A helical protein surface that mixes nonpolar side chains with charged ones poses a chemical problem: a partner must cover the oily groups without burying charges that have nothing to pair with. The site considered here, on a PIN domain-containing protein from Pseudomonadota, was such a surface.

The target sequence was: MASNPPVAVYDACVLYPFHLRNILIQCAFDGLVEARWTDDIHDEWMRNLAANTPGLSIERLEATRDRMNAVLPEAVVEDHRPFIADLTLPDPDDRHVLAAAIAGKASVIVTWNLKDFPAINLLAHGVTSKSPDDFLTDLHTAFPEALISSVRSARHNLRKTVPSVEAFVDALEQGGLKKFSGVLRRNIAGLK

The starting design, a 64-residue helical minibinder, was: SFRADLRERLPQYSDEEIDAEIARFNPEGYDDDSSSGSGGESEEERLEYLFQIFLFELEERKNR

In silico complex, binder last:
């Protein structure tokens, strides 16, 4: 029986939005996913967040990066860059993400940018790409009670303004998690 | 308050240790009432501070 957690690279675009990052990190901490990332992935989402959010310094985001790595030390892939030169993707600047999957022995890249990771380019490396909506929906299929428990924990991580379950799920849907929000709405009691 | 939430989540930390963490990651006194000044903090800034607290709590739980 295949019950092992998937090994998945989190692309920068799924780490940039707070609510998605919050859930993805909680799932990895709870053991539903073996997450993988690199300094190149961190630099991308941190640089973009600092550029788009006045008042967030890069130094504060570097502290966040360091703590993410401390919480999930097995996620850190350090030797991905030698793979980059031999890879081909529609955007050469995305090659570091596929390199991270190869070096980190991941089989999934979680990303909104599915067209940047065509199956023809990934298949030889045993890698697929999934949207975070599909990824989280598939995790629920594999770990139905544990996934709901992890999302409940993620809601409570918003301590000062713990949103109602409805507001929390609405925010996830507005962020693009259309199928997964349907799963959550069928499991409201478990999210309280 | 932010400090009260931290107090509740990190019972093994002394008050001095909590104050040090607040100063390191929230130097302008992040709070529900935007105590950092009249300009207020954006929702994104507030959420990033909450994420820092979340990660800190996870790291403490991991080290048990």
């Amino acid at each position: 029986m295949a019950s092992n957690p998937p090994v998945a690279v989190y692309d920068a675009c799924v780490l940039y939005p707070f609510h998605l990052r919050n859930i993805l990190i909680q799932c990895a901490f709870d053991g539903l996913v073996e997450a993988r990332w690199t300094d190149d992935i961190h630099d991308e989402w941190m640089r973009n967040l600092a550029a788009n959010t006045p008042g967030l310094s890069i130094e504060r985001l570097e502290a966040t990066r360091d703590r993410m790595n401390a919480v999930l030390p097995e996620a850190v892939v350090e030797d991905h860059r030698p793979f980059i030169a031999d890879l081909t993707l529609p955007d050469p600047d995305d090659r570091h993400v596929l390199a991270a999957a190869i070096a980190g022995k991941a089989s999934v890249i979680v990303t909104w940018n599915l067209k940047d990771f065509p199956a023809i380019n990934l298949l030889a490396h045993g890698v697929t790409s999934k949207s975070p909506d599909d990824f989280l929906t598939d995790l629920h299929t594999a770990f139905p009670e544990a996934l709901i428990s992890s999302v409940r924990s993620a809601r409570h991580n918003l301590r000062k303004t713990v949103p109602s379950v409805e507001a929390f799920v609405d925010a996830l849907e507005q962020g693009g998690l259309k199928k997964f929000s349907g799963v959550l709405r069928r499991n409201i009691a478990g999210l309280k | 308050s932010f400090r009260a939430d931290l107090r509740e989540r990190l019972p093994q930390y002394s008050d001095e240790e909590i104050d040090a963490e607040i100063a390191r990651f929230n130097p302008e006194g992040y709070d529900d009432d935007s105590s950092s000044g009249s300009g207020g903090e954006s929702e994104e800034e507030r959420l990033e501070y909450l994420f820092q607290i979340f990660l800190f709590e996870l790291e403490e739980r991991k080290n048990r």

Every structure and binding effect below was a computed estimate, plausible but never measured. Each variant was made from the best design so far, the incumbent, and replaced it only if judged better. Residues belong to the binder unless marked as the target's.

The first variant carried F51→L/Q52→N, shrinking two neighbors in helix 3. Their original contacts were unknown, because the starting design could not be placed reliably on the target. The variant looked like a worse binder than the incumbent in the prediction. Its placement was also uncertain, leaving no structural explanation.

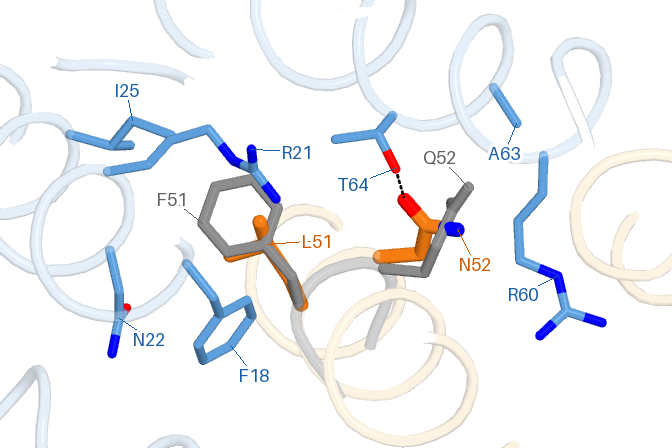
F51→L/Q52→N near target F18, R21, I25 and T64, with old side chains gray, new ones orange and target residues blue. Here and below, any dashes link polar atoms that lie close in one sampled model; the discussion ignores those that don't recur across predictions.

R46→L/L55→K removed a positive charge from one part of helix 3 and added one further along, again with no known contacts to compare. The computed reading was a probable loss in affinity. No dependable binding geometry emerged, and the starting design stayed.

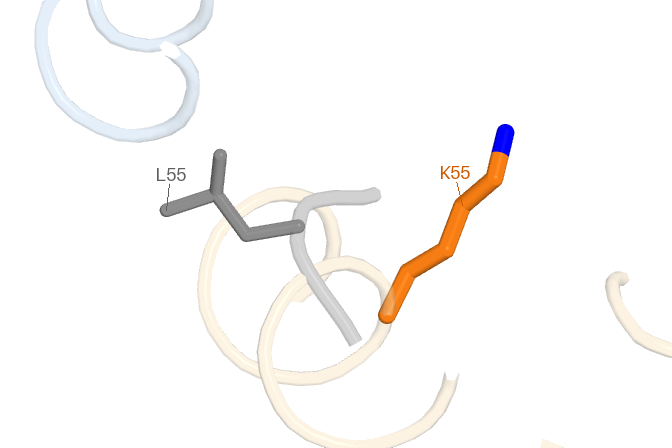
L55→K, with the old binder laid onto the new pose and no target residue near enough to draw.

Q52→Y exchanged an amide in helix 3, its partners undefined, for an aromatic ring. Compared with the incumbent, it was predicted to enhance affinity, and it was kept. The binder now had a defined position, with Y52 against target A63, T64 and R67. The broad ring probably covered the small side chains and the arginine's hydrocarbon stem better than glutamine could.

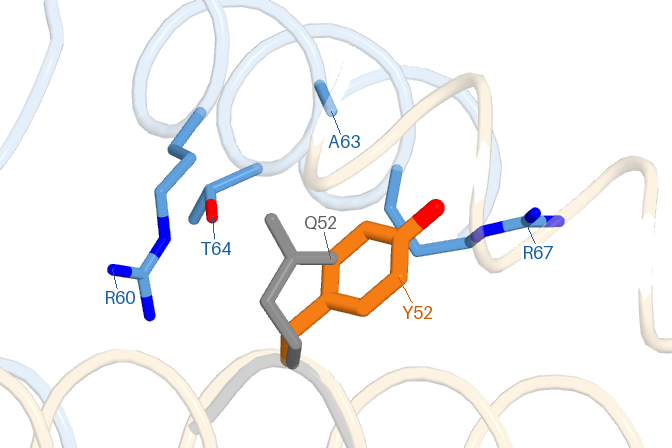
Q52→Y with target R60, A63, T64 and R67.

F51→L/F54→L replaced two rings in helix 3. F51 lay among target F18, R21, N22, I25, T64 and M68, while F54 touched target I25 and N157. With both leucines in place, predicted binding fell sharply. The complex could no longer be modelled reliably, suggesting that at least one ring supplied packing that leucine could not.

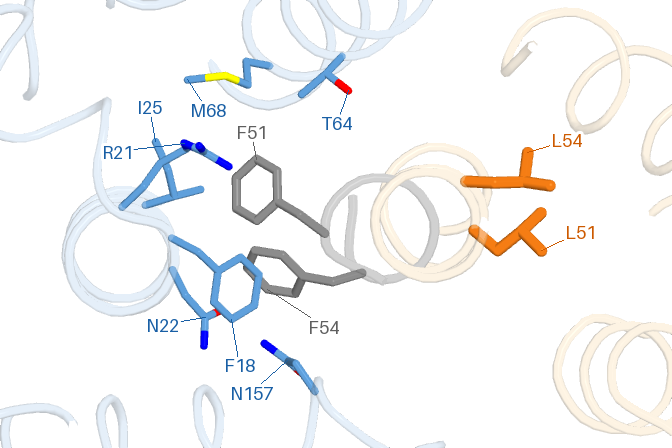
F51→L/F54→L laid onto the earlier design's pose, with target F18, I25, M68 and N157.

E59→L removed a helix 3 salt bridge to target R67. In predicted standing, the variant roughly matched the incumbent and was not retained. L59 rested against target R67, A70 and V71, and L55 also reached target V71. New nonpolar contact may have offset the lost ion pair.

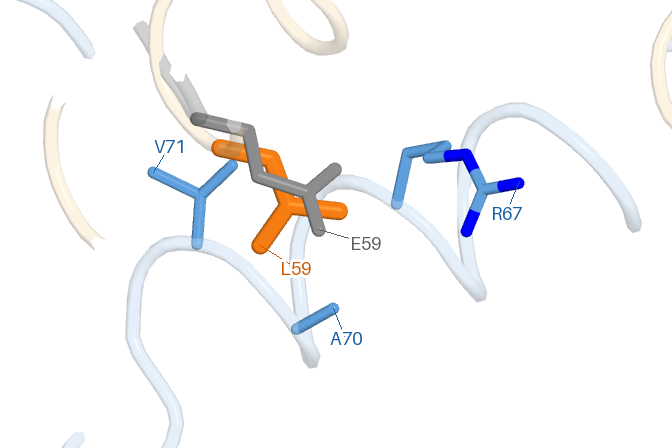
E59→L with target R67, A70 and V71.

R24→Y/F56→L/E59→L changed the surroundings of target R67: R24 in helix 2 held a like charge near it, F56 leaned on it, and E59 paired with it. The variant looked like a far better binder in the prediction and became the incumbent. Y24 lay across target A63, D66 and R67, hydrogen bonding to the aspartate. Binder L56 still touched the arginine, and L59 met target A70 and V71. Since E59→L alone had changed little, relief of repulsion and new packing at position 24 were plausible causes, although F56→L could have contributed.

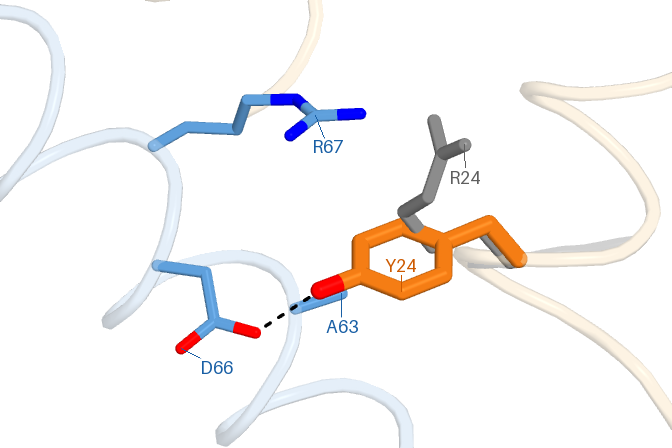
R24→Y with target A63, D66 and R67.

E45→D shortened a helix 3 acid that touched target G55 and L56 and formed a salt bridge with target R60. The computed verdict was probably no real difference, so E45 remained. Aspartate only grazed those residues, implying that the glutamate's contacts contributed little on balance.

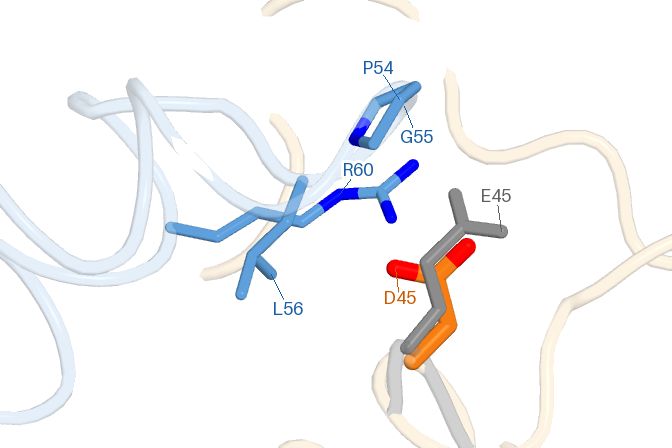
E45→D with target P54, G55, L56 and R60.

D5→W put a large ring in helix 1, where the aspartate had no persistent contact with the target. It was predicted to reduce affinity relative to the incumbent. W5 found no lasting partner either, while F54 gained contact with target I25 and Q26. These contacts did not explain the loss.

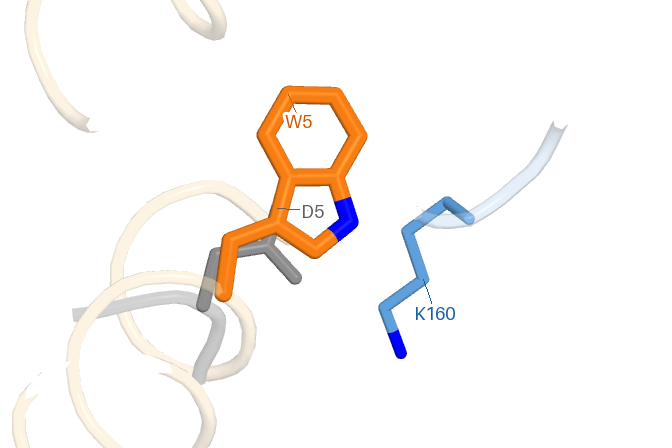
D5→W with target K160.

R46→K/Y52→L altered R46, which only brushed target T161, and Y52, which covered target A63, T64 and R67 and hydrogen bonded to that arginine. With the pair in place, modelled binding fell. K46 made no consistent contact, and L52 kept only the packing against target R67. Losing the tyrosine's breadth and hydroxyl seemed the likelier cause, though neither mutation was tested alone.

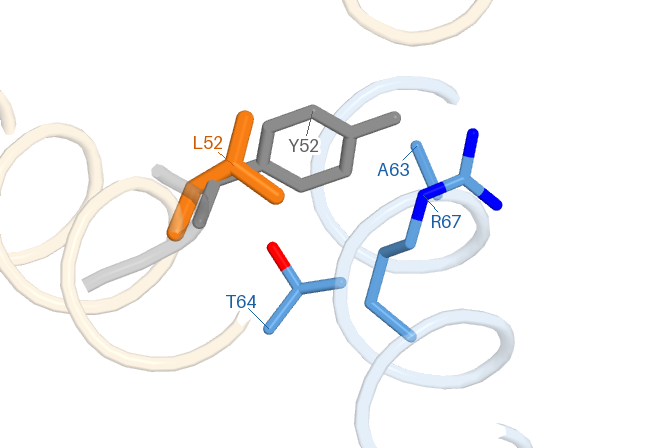
Y52→L with target A63, T64 and R67.

F25→Y/K62→R made two conservative changes. F25 in helix 2 rested on target R60; K62 in helix 3 touched target F29 and V71 and hydrogen bonded to the backbone of target A70 and V71. In predicted standing, the variant outperformed the incumbent and replaced it. Y25 stayed on target R60, R62 bonded to the backbone of target V71 and touched target P73, and F54 met target I25. These modest shifts did not reveal which mutation helped.

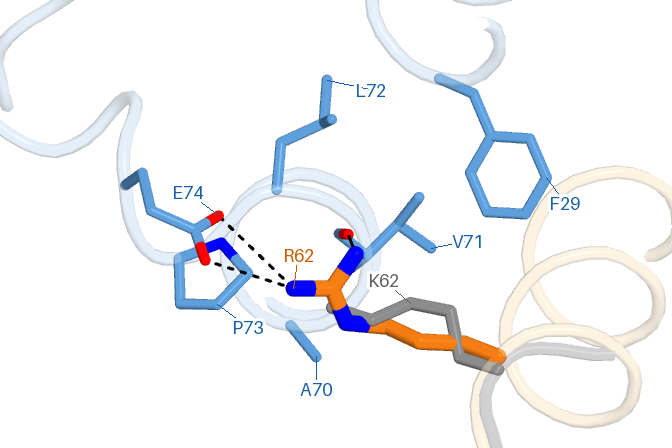
K62→R with target F29, A70, V71 and P73.

Y25→R/E48→W replaced the ring on target R60 and a helix 3 glutamate that paired with target R21 and touched target L56. As modelled, this variant looked like a far worse binder than the incumbent. W48 reached target R21, W45, L49, L56 and T64, but the salt bridge was gone, and R25 sat near the like charge of target K160. The added packing apparently could not repay the electrostatic costs.

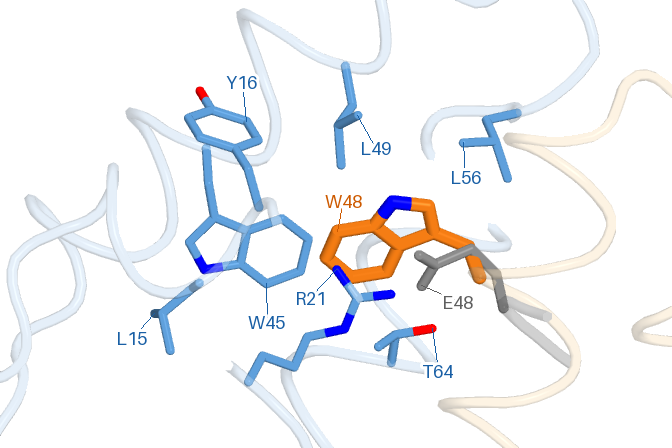
E48→W with target R21, W45, L49, L56 and T64.

E21→K/E44→Q reversed a helix 2 charge paired with target R67 and neutralized a helix 3 acid lying against target T53. The prediction pointed to a probable large loss in affinity. No reliable placement survived. Turning attraction to the arginine into repulsion was a reasonable explanation, although E44→Q could not be excluded.

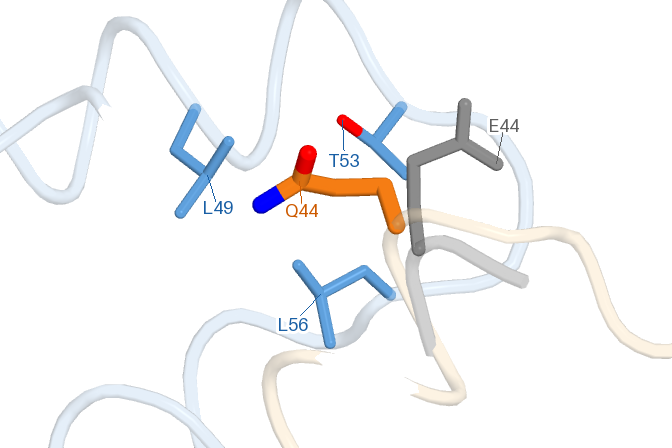
E44→Q with target L49, T53 and L56.

L50→I/L56→D/L58→I changed three helix 3 leucines. L50 skimmed target L158 and T161, binder L56 touched target R67, and L58 met target F29 and V71. The set was predicted to reduce affinity greatly against the incumbent. Both isoleucines packed against the target, and D56 formed a salt bridge with target R67, but E21 lost its own bridge and Y24 lost its packing on target A63 and hydrogen bond to target D66. The new acid may have competed for the arginine and disturbed its neighbors.

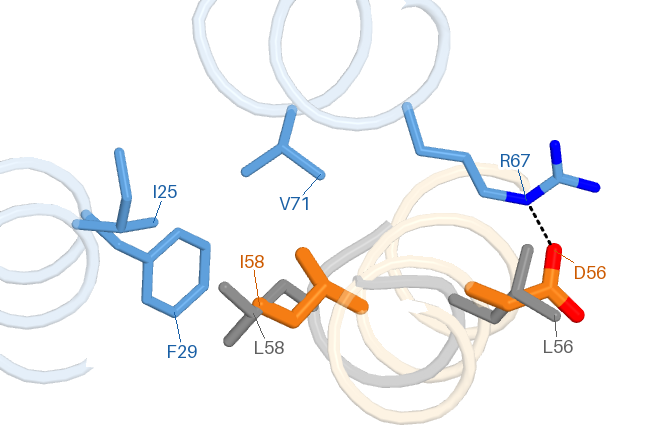
L56→D/L58→I with target I25, F29, R67 and V71.

Y52→E/L58→K put charges where the tyrosine covered target A63, T64 and R67 and the leucine touched target F29 and V71. With these in place, expected binding dropped steeply. The binder's position became uncertain, perhaps because stripping water from charged groups against largely nonpolar surfaces cost too much.

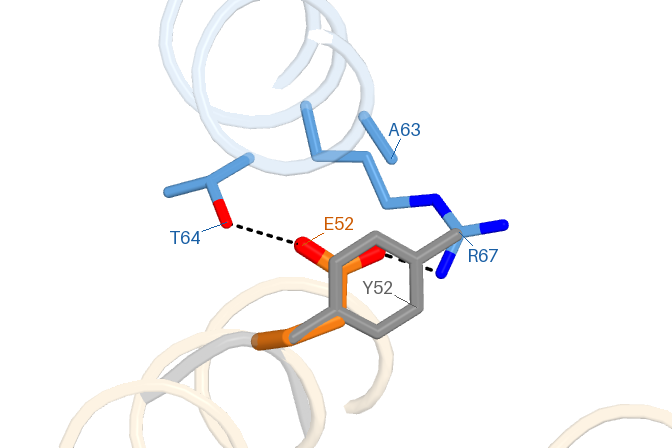
Y52→E with target A63, T64 and R67.

F54→L/R62→K changed the ring touching target I25, Q26 and N157 and the arginine contacting target V71 and P73. Its computed standing about equalled that of the incumbent, which stayed. L54 kept only target N157, while K62 bonded to the backbone of target A70 and V71. Both positions seemed tolerant, pointing indirectly to F51 as the reason F51→L/F54→L had fared badly.

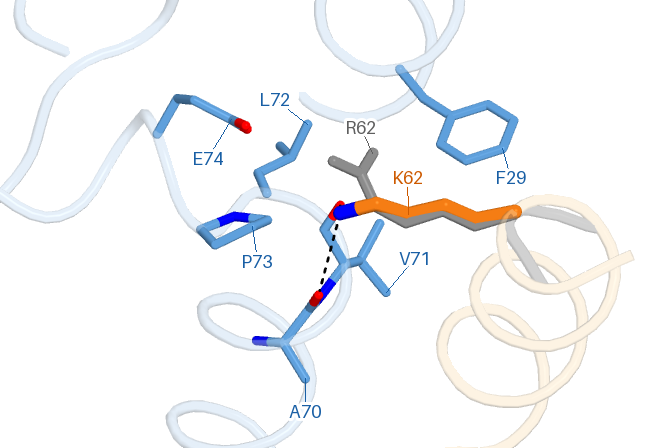
R62→K with target A70, V71, P73 and E74.

E45→I/L58→A replaced the acid that touched target G55 and paired with target R60, and trimmed the leucine on target F29 and V71. The variant looked like a better binder in the prediction and became the incumbent. I45 lay against target G55 and L56, and A58 kept the leucine's partners. Elsewhere, F51 gained target N22 and R9 bonded to the backbone of target R159. Nonpolar contact with the target loop, closer seating around alanine, or both may have helped.

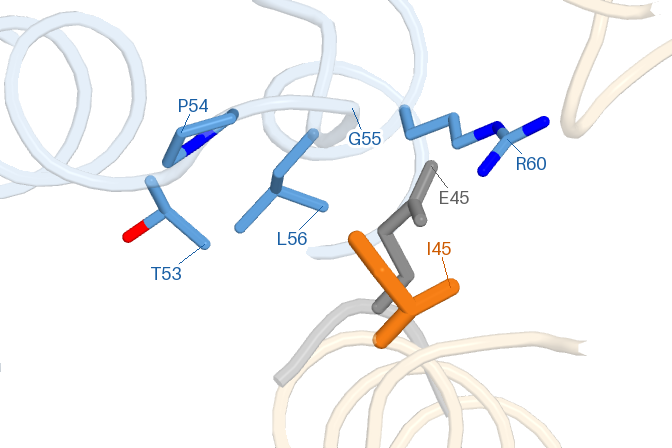
E45→I with target T53, G55, L56 and R60.

Y30→D/F51→A/F54→Y altered a loop tyrosine with no stable target contact, the F51 ring nestled among target F18, I25, M68 and their neighbors, and F54 beside target Q26 and N157. The computed reading was a probable large loss in affinity. D30 remained unengaged and Y54 hydrogen bonded to target Q26, but A51 reached only target F18, and Y52 lost its hydrogen bond to target R67. Emptying the space filled by F51 was the likeliest cause.

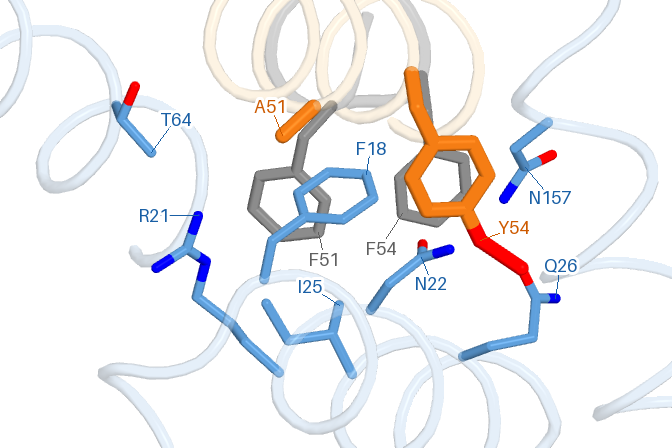
F51→A/F54→Y with target F18, N22, I25, Q26 and N157.

L55→G removed a helix 3 side chain lying against target R67, M68 and V71. Compared with the incumbent, it was predicted to reduce affinity severely. The complex lost its defined geometry. Glycine both removes packing and destabilizes helices, and either effect could have been responsible.

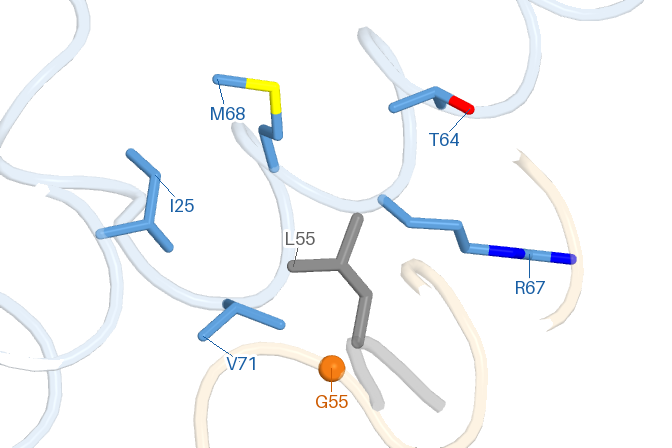
L55→G laid onto the earlier design's pose, with target R67, M68 and V71.

The best design overall was therefore the one produced by E45→I/L58→A. It carried R24→Y/F25→Y/E45→I/Q52→Y/F56→L/L58→A/E59→L/K62→R relative to the start and was predicted to bind far better.

Its sequence was: SFRADLRERLPQYSDEEIDAEIAYYNPEGYDDDSSSGSGGESEEIRLEYLFYIFLLEALERRNR

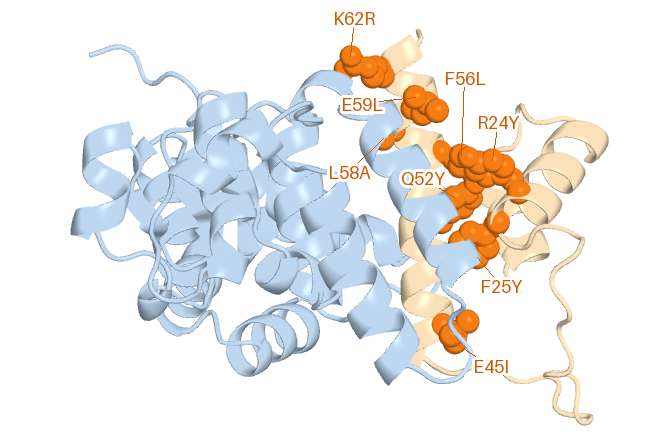
The final complex, with the target pale blue, the binder pale orange and side chains differing from the start as orange spheres.

The predictions favored a nonpolar face on helix 3 as the center of the interface: phenylalanine at 51 among target F18, I25 and M68, tyrosine at 52 over target A63, T64 and R67, and leucine at 55 against target M68 and V71. Single mutations supported positions 52 and 55, whereas the case for 51 rested on combinations. Around this center, grouped mutations favored tyrosines at 24 and 25 and glutamates at 21 and 48, paired with target R67 and R21 respectively. The edges allowed more choice, accommodating isoleucine at 45, phenylalanine or leucine at 54, alanine at 58, leucine at 59 and either lysine or arginine at 62. The predictions argued against shrinking the central side chains, placing positive charges near the target's basic residues, and putting charges on the nonpolar face, even where a new salt bridge could form.